A helical minibinder against a tail tape measure protein

The starting design was a 90-residue minibinder whose two long helices lay against a helical, largely nonpolar surface of a tail tape measure protein from a Calditrichota bacterium.

Target sequence: MGTGMPDPKTIVDSVADGALEVAEAPARVAKNVADVCSIFASEVQGNMETVKGHLPDDPAVLPDVAVKAVGQTVHAGIGIFEGVGKGIMDTVAGVKNQIRRVTG

Starting design: SAEERARAVADYARDVSEDVFDLMDSLIGNMGSFTADILDVLRRDAGNPDKLFEDWFDALQNFQSNVLEDLRDFDRRYRRKMRELAEELA

This is the structural model for those sequences.
Amino acid sequence: MGTGMPDPKTIVDSVADGALEVAEAPARVAKNVADVCSIFASEVQGNMETVKGHLPDDPAVLPDVAVKAVGQTVHAGIGIFEGVGKGIMDTVAGVKNQIRRVTG
Amino acid sequence: SAEERARAVADYARDVSEDVFDLMDSLIGNMGSFTADILDVLRRDAGNPDKLFEDWFDALQNFQSNVLEDLRDFDRRYRRKMRELAEELA
């Protein structure tokens, strides 16, 4: 690479593809957090099935499920932060790849 | 110029980042509200399993509807800003 800069078309294409990586980050984030919400809803549905299977004979199931639901909510909230973080990290990786494309 | 395009991308990233944090806040709030609703259903309907199931399902449907609304609003904002960026870069 001793004779000059990358071809101007390569530079324009890399800027455009880097902009596209950034432009698509929200879709990655939305998918990740939608997945967390789907898992959470499925867990709550499972809790409902647990309660239905034990009532009225075993009222102790109610406080047990209540504690579990709170824990599942905390875990889902952490999952939201992790899903956003992964979306950002994937975007950073994509942008880094476009930088390598023009820098060799 | 490349400088003008870089600035447009940076402005887009900042604006969309605000939308992402708004979505996070809304989804976490929806989960908290749903959990509070479920705890109320458990307390209210403990002696009536059929009504407990009915009210639990209604709370779940409301949560899912709120999440879908939040995601649709976010998608609408994001796509508008993406179109504006594309016009700026043209």

The binder's first helix ran from target Ala19 and Val22, past Ile80 and Phe81, to Ala66. The second ran back from target Lys52, past Phe40, to Ala23. Every structure and every reported effect on binding came from computation, not from experiment.

1. M24R replaced a binder methionine that touched target Ile80, Phe81 and Val84. Predicted binding was much weaker than for the starting design. No reliable pose emerged, perhaps because this design could not accommodate a charge beside that nonpolar patch.

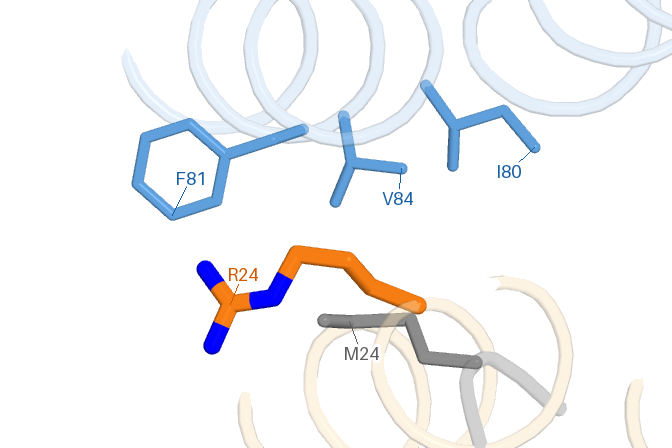
M24R beside target Ile80, Phe81 and Val84, with the old side chain gray, the new one orange and target residues blue. Dashes in these pictures mark polar contacts in a single prediction; only those that persist from model to model count as bonds in the text.

2. F53L changed a second-helix phenylalanine that rested on target Lys52. Predicted affinity fell sharply, and the binder could not be placed with confidence. Leucine may have lacked the broad face that a ring offers to lysine's hydrocarbon stem.

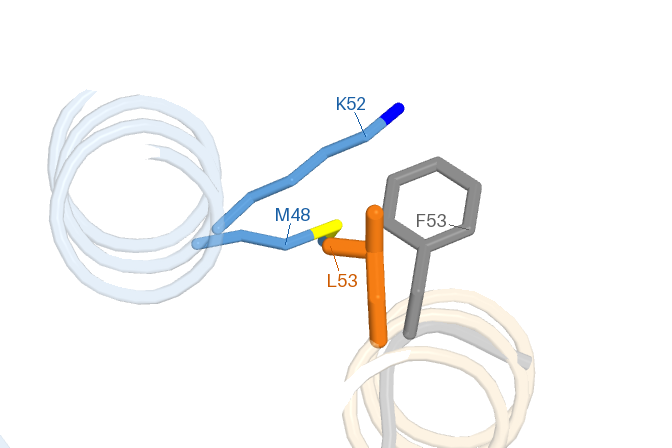
F53L, laid onto the earlier pose, near target Met48 and Lys52.

3. M31Y altered a binder methionine nestled among target Cys37, Phe40, Ala76 and Ile80. It was computed to be strongly unfavorable, leaving the pose uncertain. A rigid ring with a polar tip probably fitted poorly where a flexible chain had adapted to its neighbors.

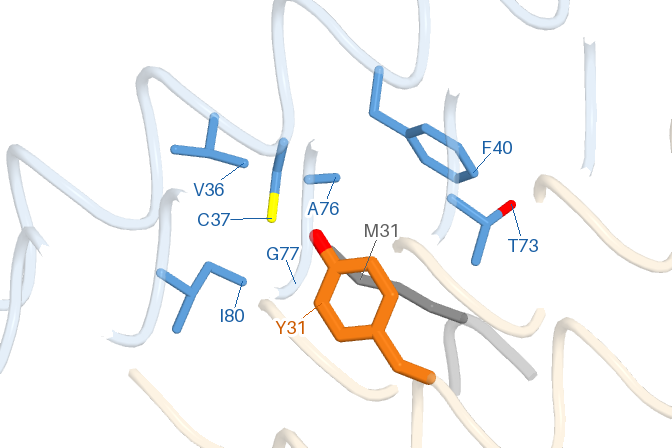
M31Y among target residues including Cys37, Phe40, Ala76 and Ile80.

4. A86F enlarged an alanine near the binder's C-terminus that had no consistent contact with the target. Predicted binding was stronger. The ring reached target Ala23, apparently extending the nonpolar interface, and this variant became the current lead.

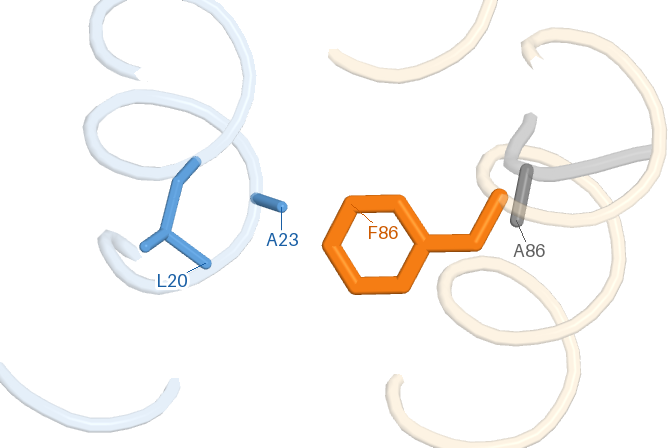
A86F near target Leu20 and Ala23.

5. V16F replaced the binder valine lying against target Pro26. Predicted binding was greatly reduced relative to the current lead. No dependable pose was found, and the larger side chain may have crowded a closely fitted spot.

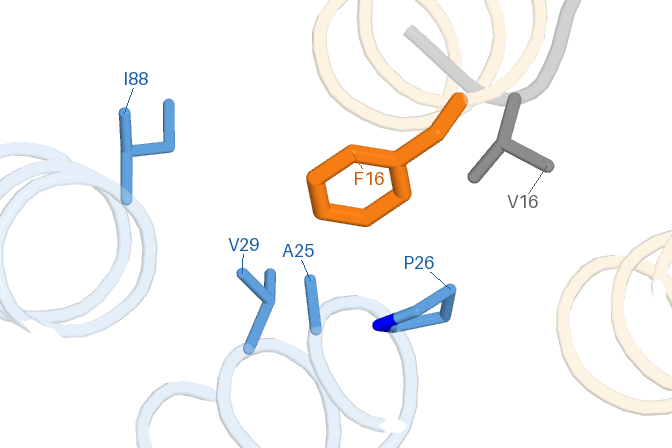
V16F with target Ala25, Pro26, Val29 and Ile88.

6. M82W changed a binder methionine that touched target Ala23. Predicted affinity dropped steeply. The tryptophan met target Ala19 and Val22 instead, and the pose shifted. Despite new contacts elsewhere, binder Tyr12 lost its packing and hydrogen bond with target Ala23, and binder Val16 left target Pro26. The bulky ring seemed to have displaced a better arrangement.

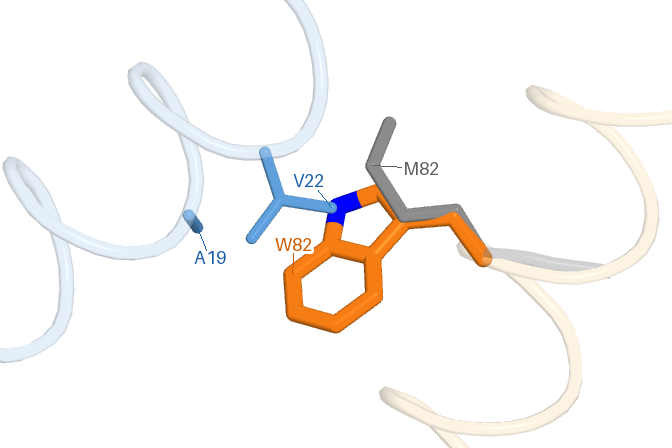
M82W near target Ala19 and Val22, with the old binder laid onto the new pose.

7. T35A trimmed a binder threonine that touched target Val70 and Thr73 and hydrogen-bonded to the latter. This was expected to hurt badly, and it gave no trustworthy pose. Alanine has neither the hydroxyl nor the branch, so both bonding and packing may have suffered.

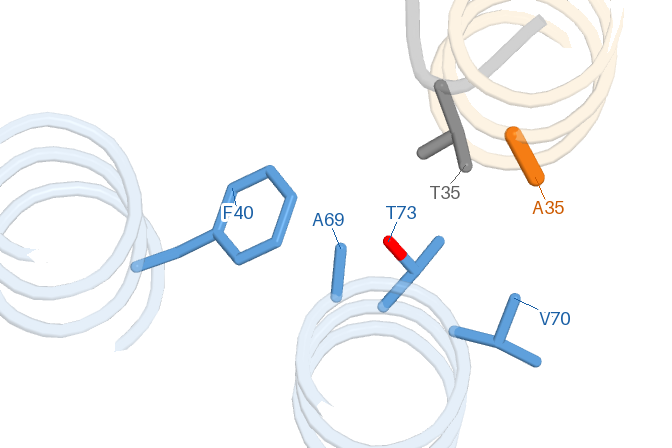
T35A with target Phe40, Ala69, Val70 and Thr73.

8. Y12I replaced a binder tyrosine that lay on target Val22 and Ala23 and hydrogen-bonded to the Ala23 backbone. Predicted binding was far weaker, with no clear placement. Isoleucine is shorter and has no side-chain hydrogen-bond donor, which could account for the loss.

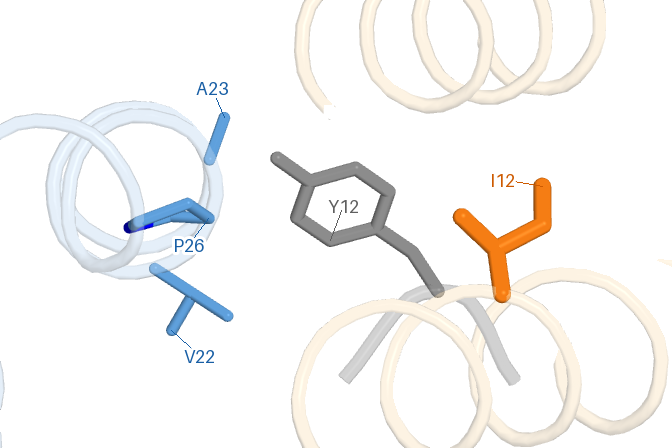
Y12I, laid onto the earlier pose, near target Val22, Ala23 and Pro26.

9. F63L changed a binder phenylalanine that sat against target Phe40. The replacement was computed to be highly unfavorable. Leucine still touched Phe40, so the contacts alone did not explain the result, although a ring may have filled the space better.

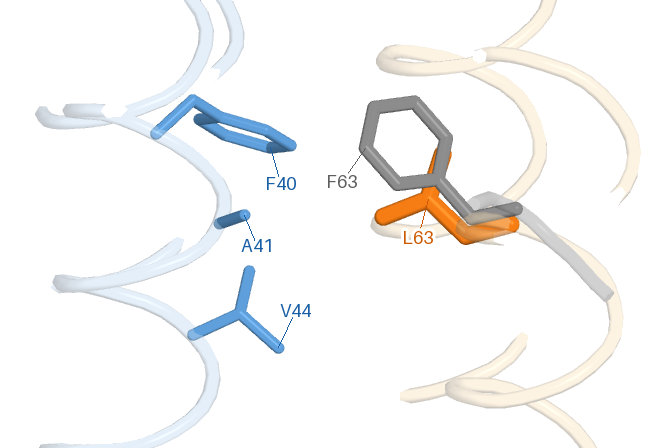
F63L beside target Phe40, Ala41 and Val44.

10. M82K exchanged the binder methionine on target Ala23 for lysine. Predicted affinity rose, and the current lead now carried A86F+M82K. Lysine kept the Ala23 contact, and no new one explained the gain. Unlike tryptophan, it preserved methionine's slender shape, and its charge may have suited nearby target Glu24.

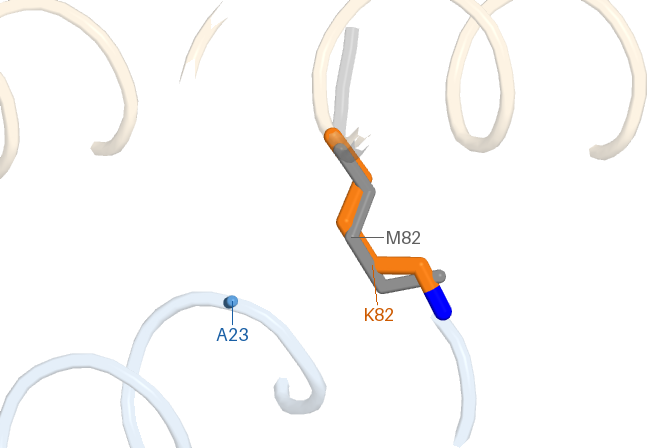
M82K next to target Ala23.

11. V16F again replaced the binder valine on target Pro26, this time with Lys82 present. Predicted binding was reduced. The ring touched target Ala25, Pro26 and Val29, and binder Tyr12 also reached Pro26. More contacts did not mean a better fit, and both attempts suggested limited room here.

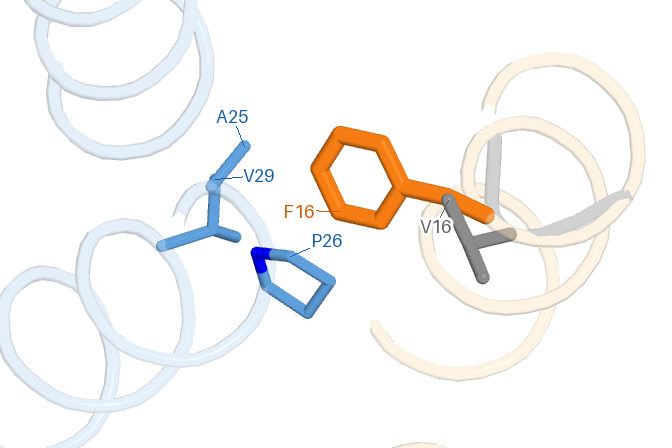
V16F against target Ala25, Pro26 and Val29.

12. F86A returned binder Phe86, which touched target Ala23, to alanine. Predicted binding was much weaker. The position lost its hold on the target, while binder Lys82 left Ala23 and binder Ile28 left target Ile80. The ring therefore appeared to steady contacts beyond its own.

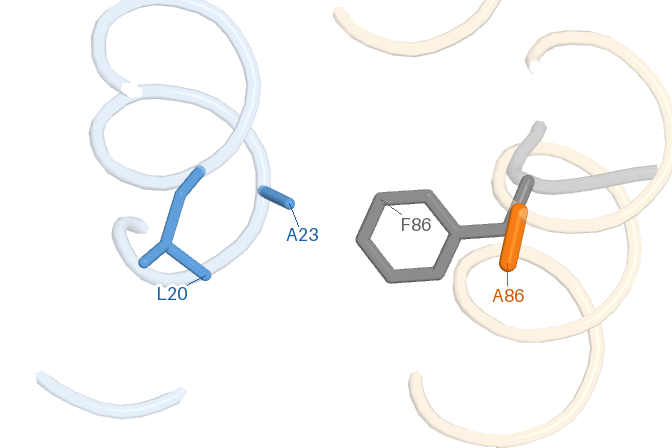
F86A near target Leu20 and Ala23.

13. L27R replaced a binder leucine in contact with target Val33, Cys37 and Ile80. Predicted binding was essentially unchanged, and the replacement was not kept. Arginine held Val33 and Cys37, presumably through its hydrocarbon stem, but not Ile80. Binder Leu23 and Ile28 gained target Val33 and Phe81, respectively, perhaps offsetting this and binder Thr35's loss of target Val70.

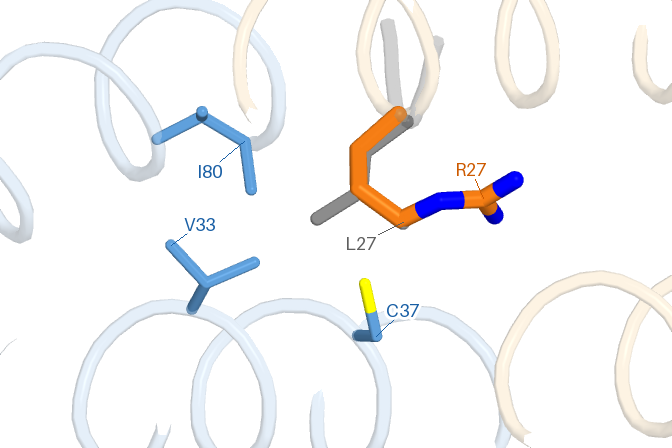
L27R with target Val33, Cys37 and Ile80.

14. Y78M changed a binder tyrosine that covered target Pro26 and Ala27. It was expected to hurt considerably. Methionine retained only Pro26, and binder Tyr12 lost its hydrogen bond to the target Ala23 backbone. The wide ring probably helped position this end of the interface.

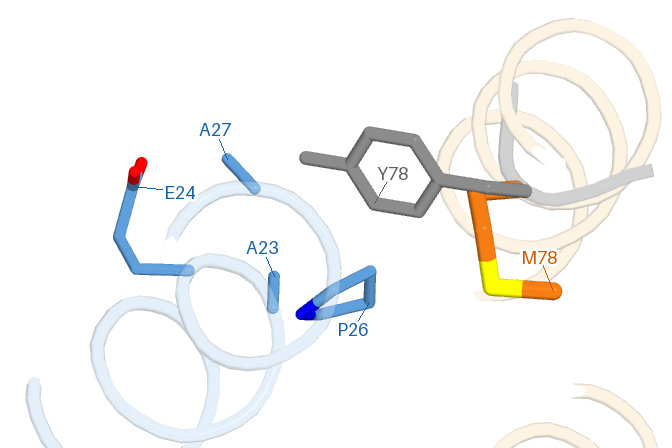
Y78M near target Ala23, Glu24, Pro26 and Ala27.

15. Y12W replaced the binder tyrosine that touched target Val22 and hydrogen-bonded to the Ala23 backbone. Predicted affinity fell a long way, and the pose was unresolved. With isoleucine also disfavored, the site seemed to need tyrosine's particular shape and hydroxyl, beyond mere bulk or aromaticity.

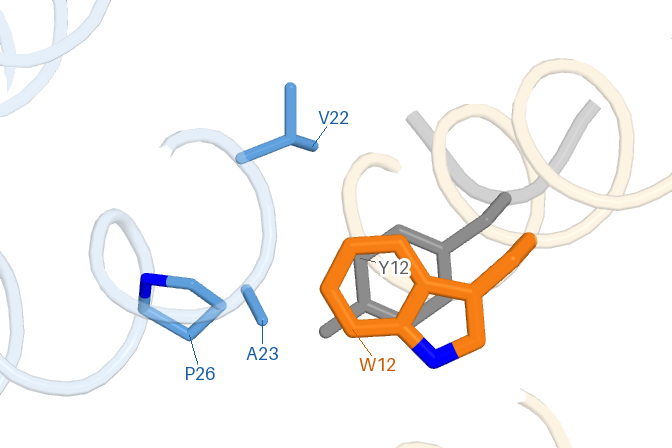
Y12W with target Val22, Ala23 and Pro26.

16. M24R again replaced the binder methionine on target Ile80, Phe81 and Val84, now with Lys82 and Phe86 present. Predicted binding was improved, making A86F+M82K+M24R the current lead. Arginine kept these contacts, and binder Ile28 regained target Phe81. Its stem could plausibly pack while its charge faced solvent. The contacts did not explain the reversal from round 1, though the intervening replacements may have anchored the binder enough to accept it.

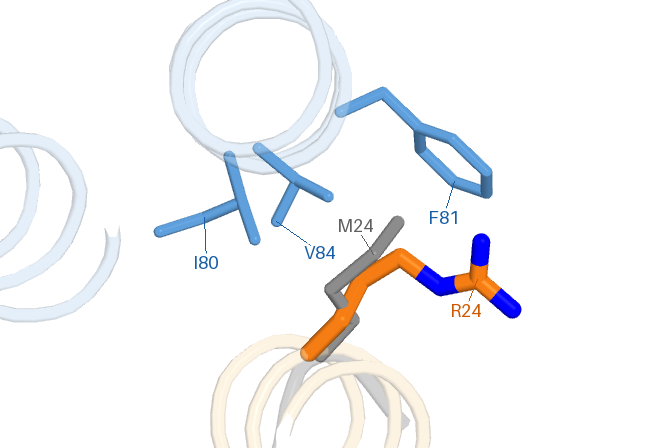
M24R against target Ile80, Phe81 and Val84.

17. V20A shortened a binder valine that met target Val29 and Val84. It was computed to be very unfavorable. Alanine only grazed those residues and target Ile88, and binder Leu71 lost target Ala34. Removing the branch likely left a gap in the nonpolar packing.

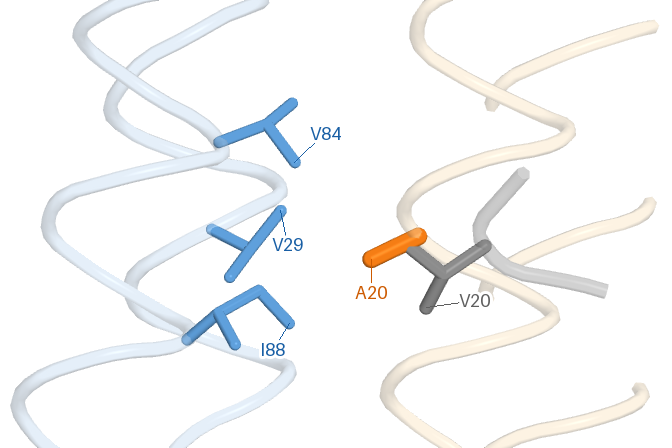
V20A near target Val29, Val84 and Ile88.

18. A2L enlarged an alanine near the binder's N-terminus that had no lasting target contact. Predicted affinity stayed about level, so the current lead stood. Leucine reached target Val15 and binder Val9 gained target Ala19, but binder Leu71 lost target Ala34. The added packing may have been too peripheral to matter.

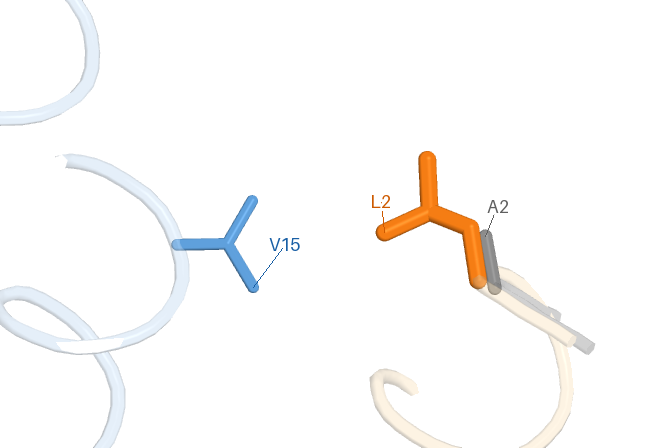
A2L beside target Val15.

19. F53N replaced the binder phenylalanine then resting on target Val51 and Lys52. Predicted binding was sharply reduced. Asparagine only brushed target Met48 and Lys52, binder Trp56 lost target Val51, and binder Leu60 moved from target Val44 to Gln45. As with leucine, a smaller side chain seemed unable to stand in for the ring.

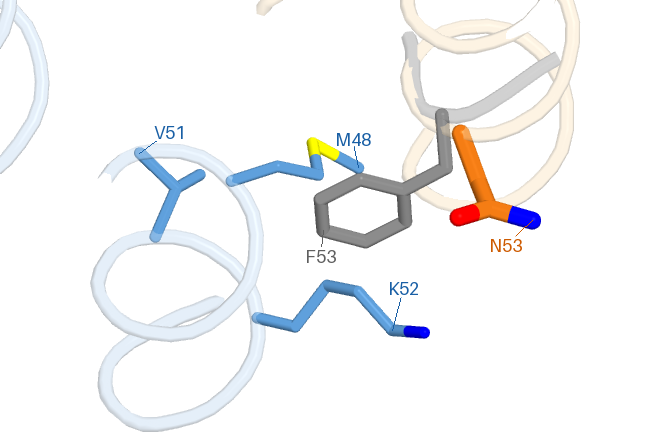
F53N with target Met48, Val51 and Lys52.

The best design overall carried M24R+M82K+A86F. Its predicted binding was far stronger than that of the start, and its interface was modelled with confidence. In this complex, target Glu24 formed a salt bridge with binder Lys82 and a hydrogen bond with binder Tyr78.

Final design: SAEERARAVADYARDVSEDVFDLRDSLIGNMGSFTADILDVLRRDAGNPDKLFEDWFDALQNFQSNVLEDLRDFDRRYRRKKRELFEELA

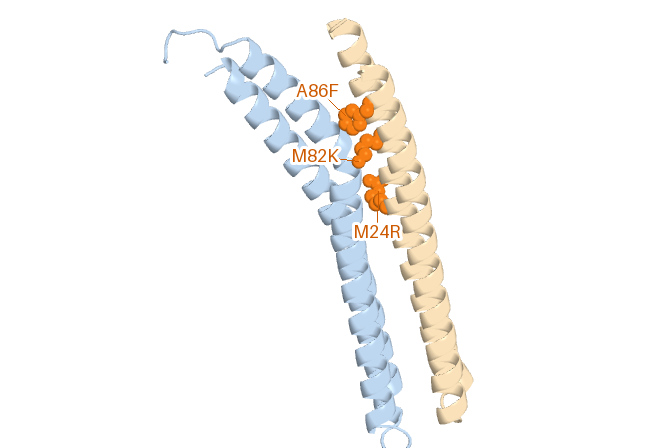
The whole final complex, with the target pale blue, the binder pale orange and side chains that differ from the start as orange spheres.

The predictions favored a long, closely fitted nonpolar interface, supported by a few polar contacts. Around target Val22 to Ala27, they favored binder Tyr12 for its backbone hydrogen bond, a compact Val16, the rings of Tyr78 and Phe86, and a slender, positive Lys82. In the middle, they favored a branched Val20 against target Val29 and Val84, a flexible Met31 beside target Cys37 and Ile80, and Phe63 on target Phe40. Toward the far end, they favored Thr35 bonding to target Thr73 and the ring of Phe53 on target Val51 and Lys52.

Long charged side chains could lie on nonpolar patches, but context mattered: arginine was neutral at binder position 27, and at 24 it was expected to help only once Lys82 and Phe86 were present. The predictions argued against shrinking positions 20, 35, 53, 63, 78 and 86, substituting Tyr12, or putting bulky rings at 16, 31 or 82.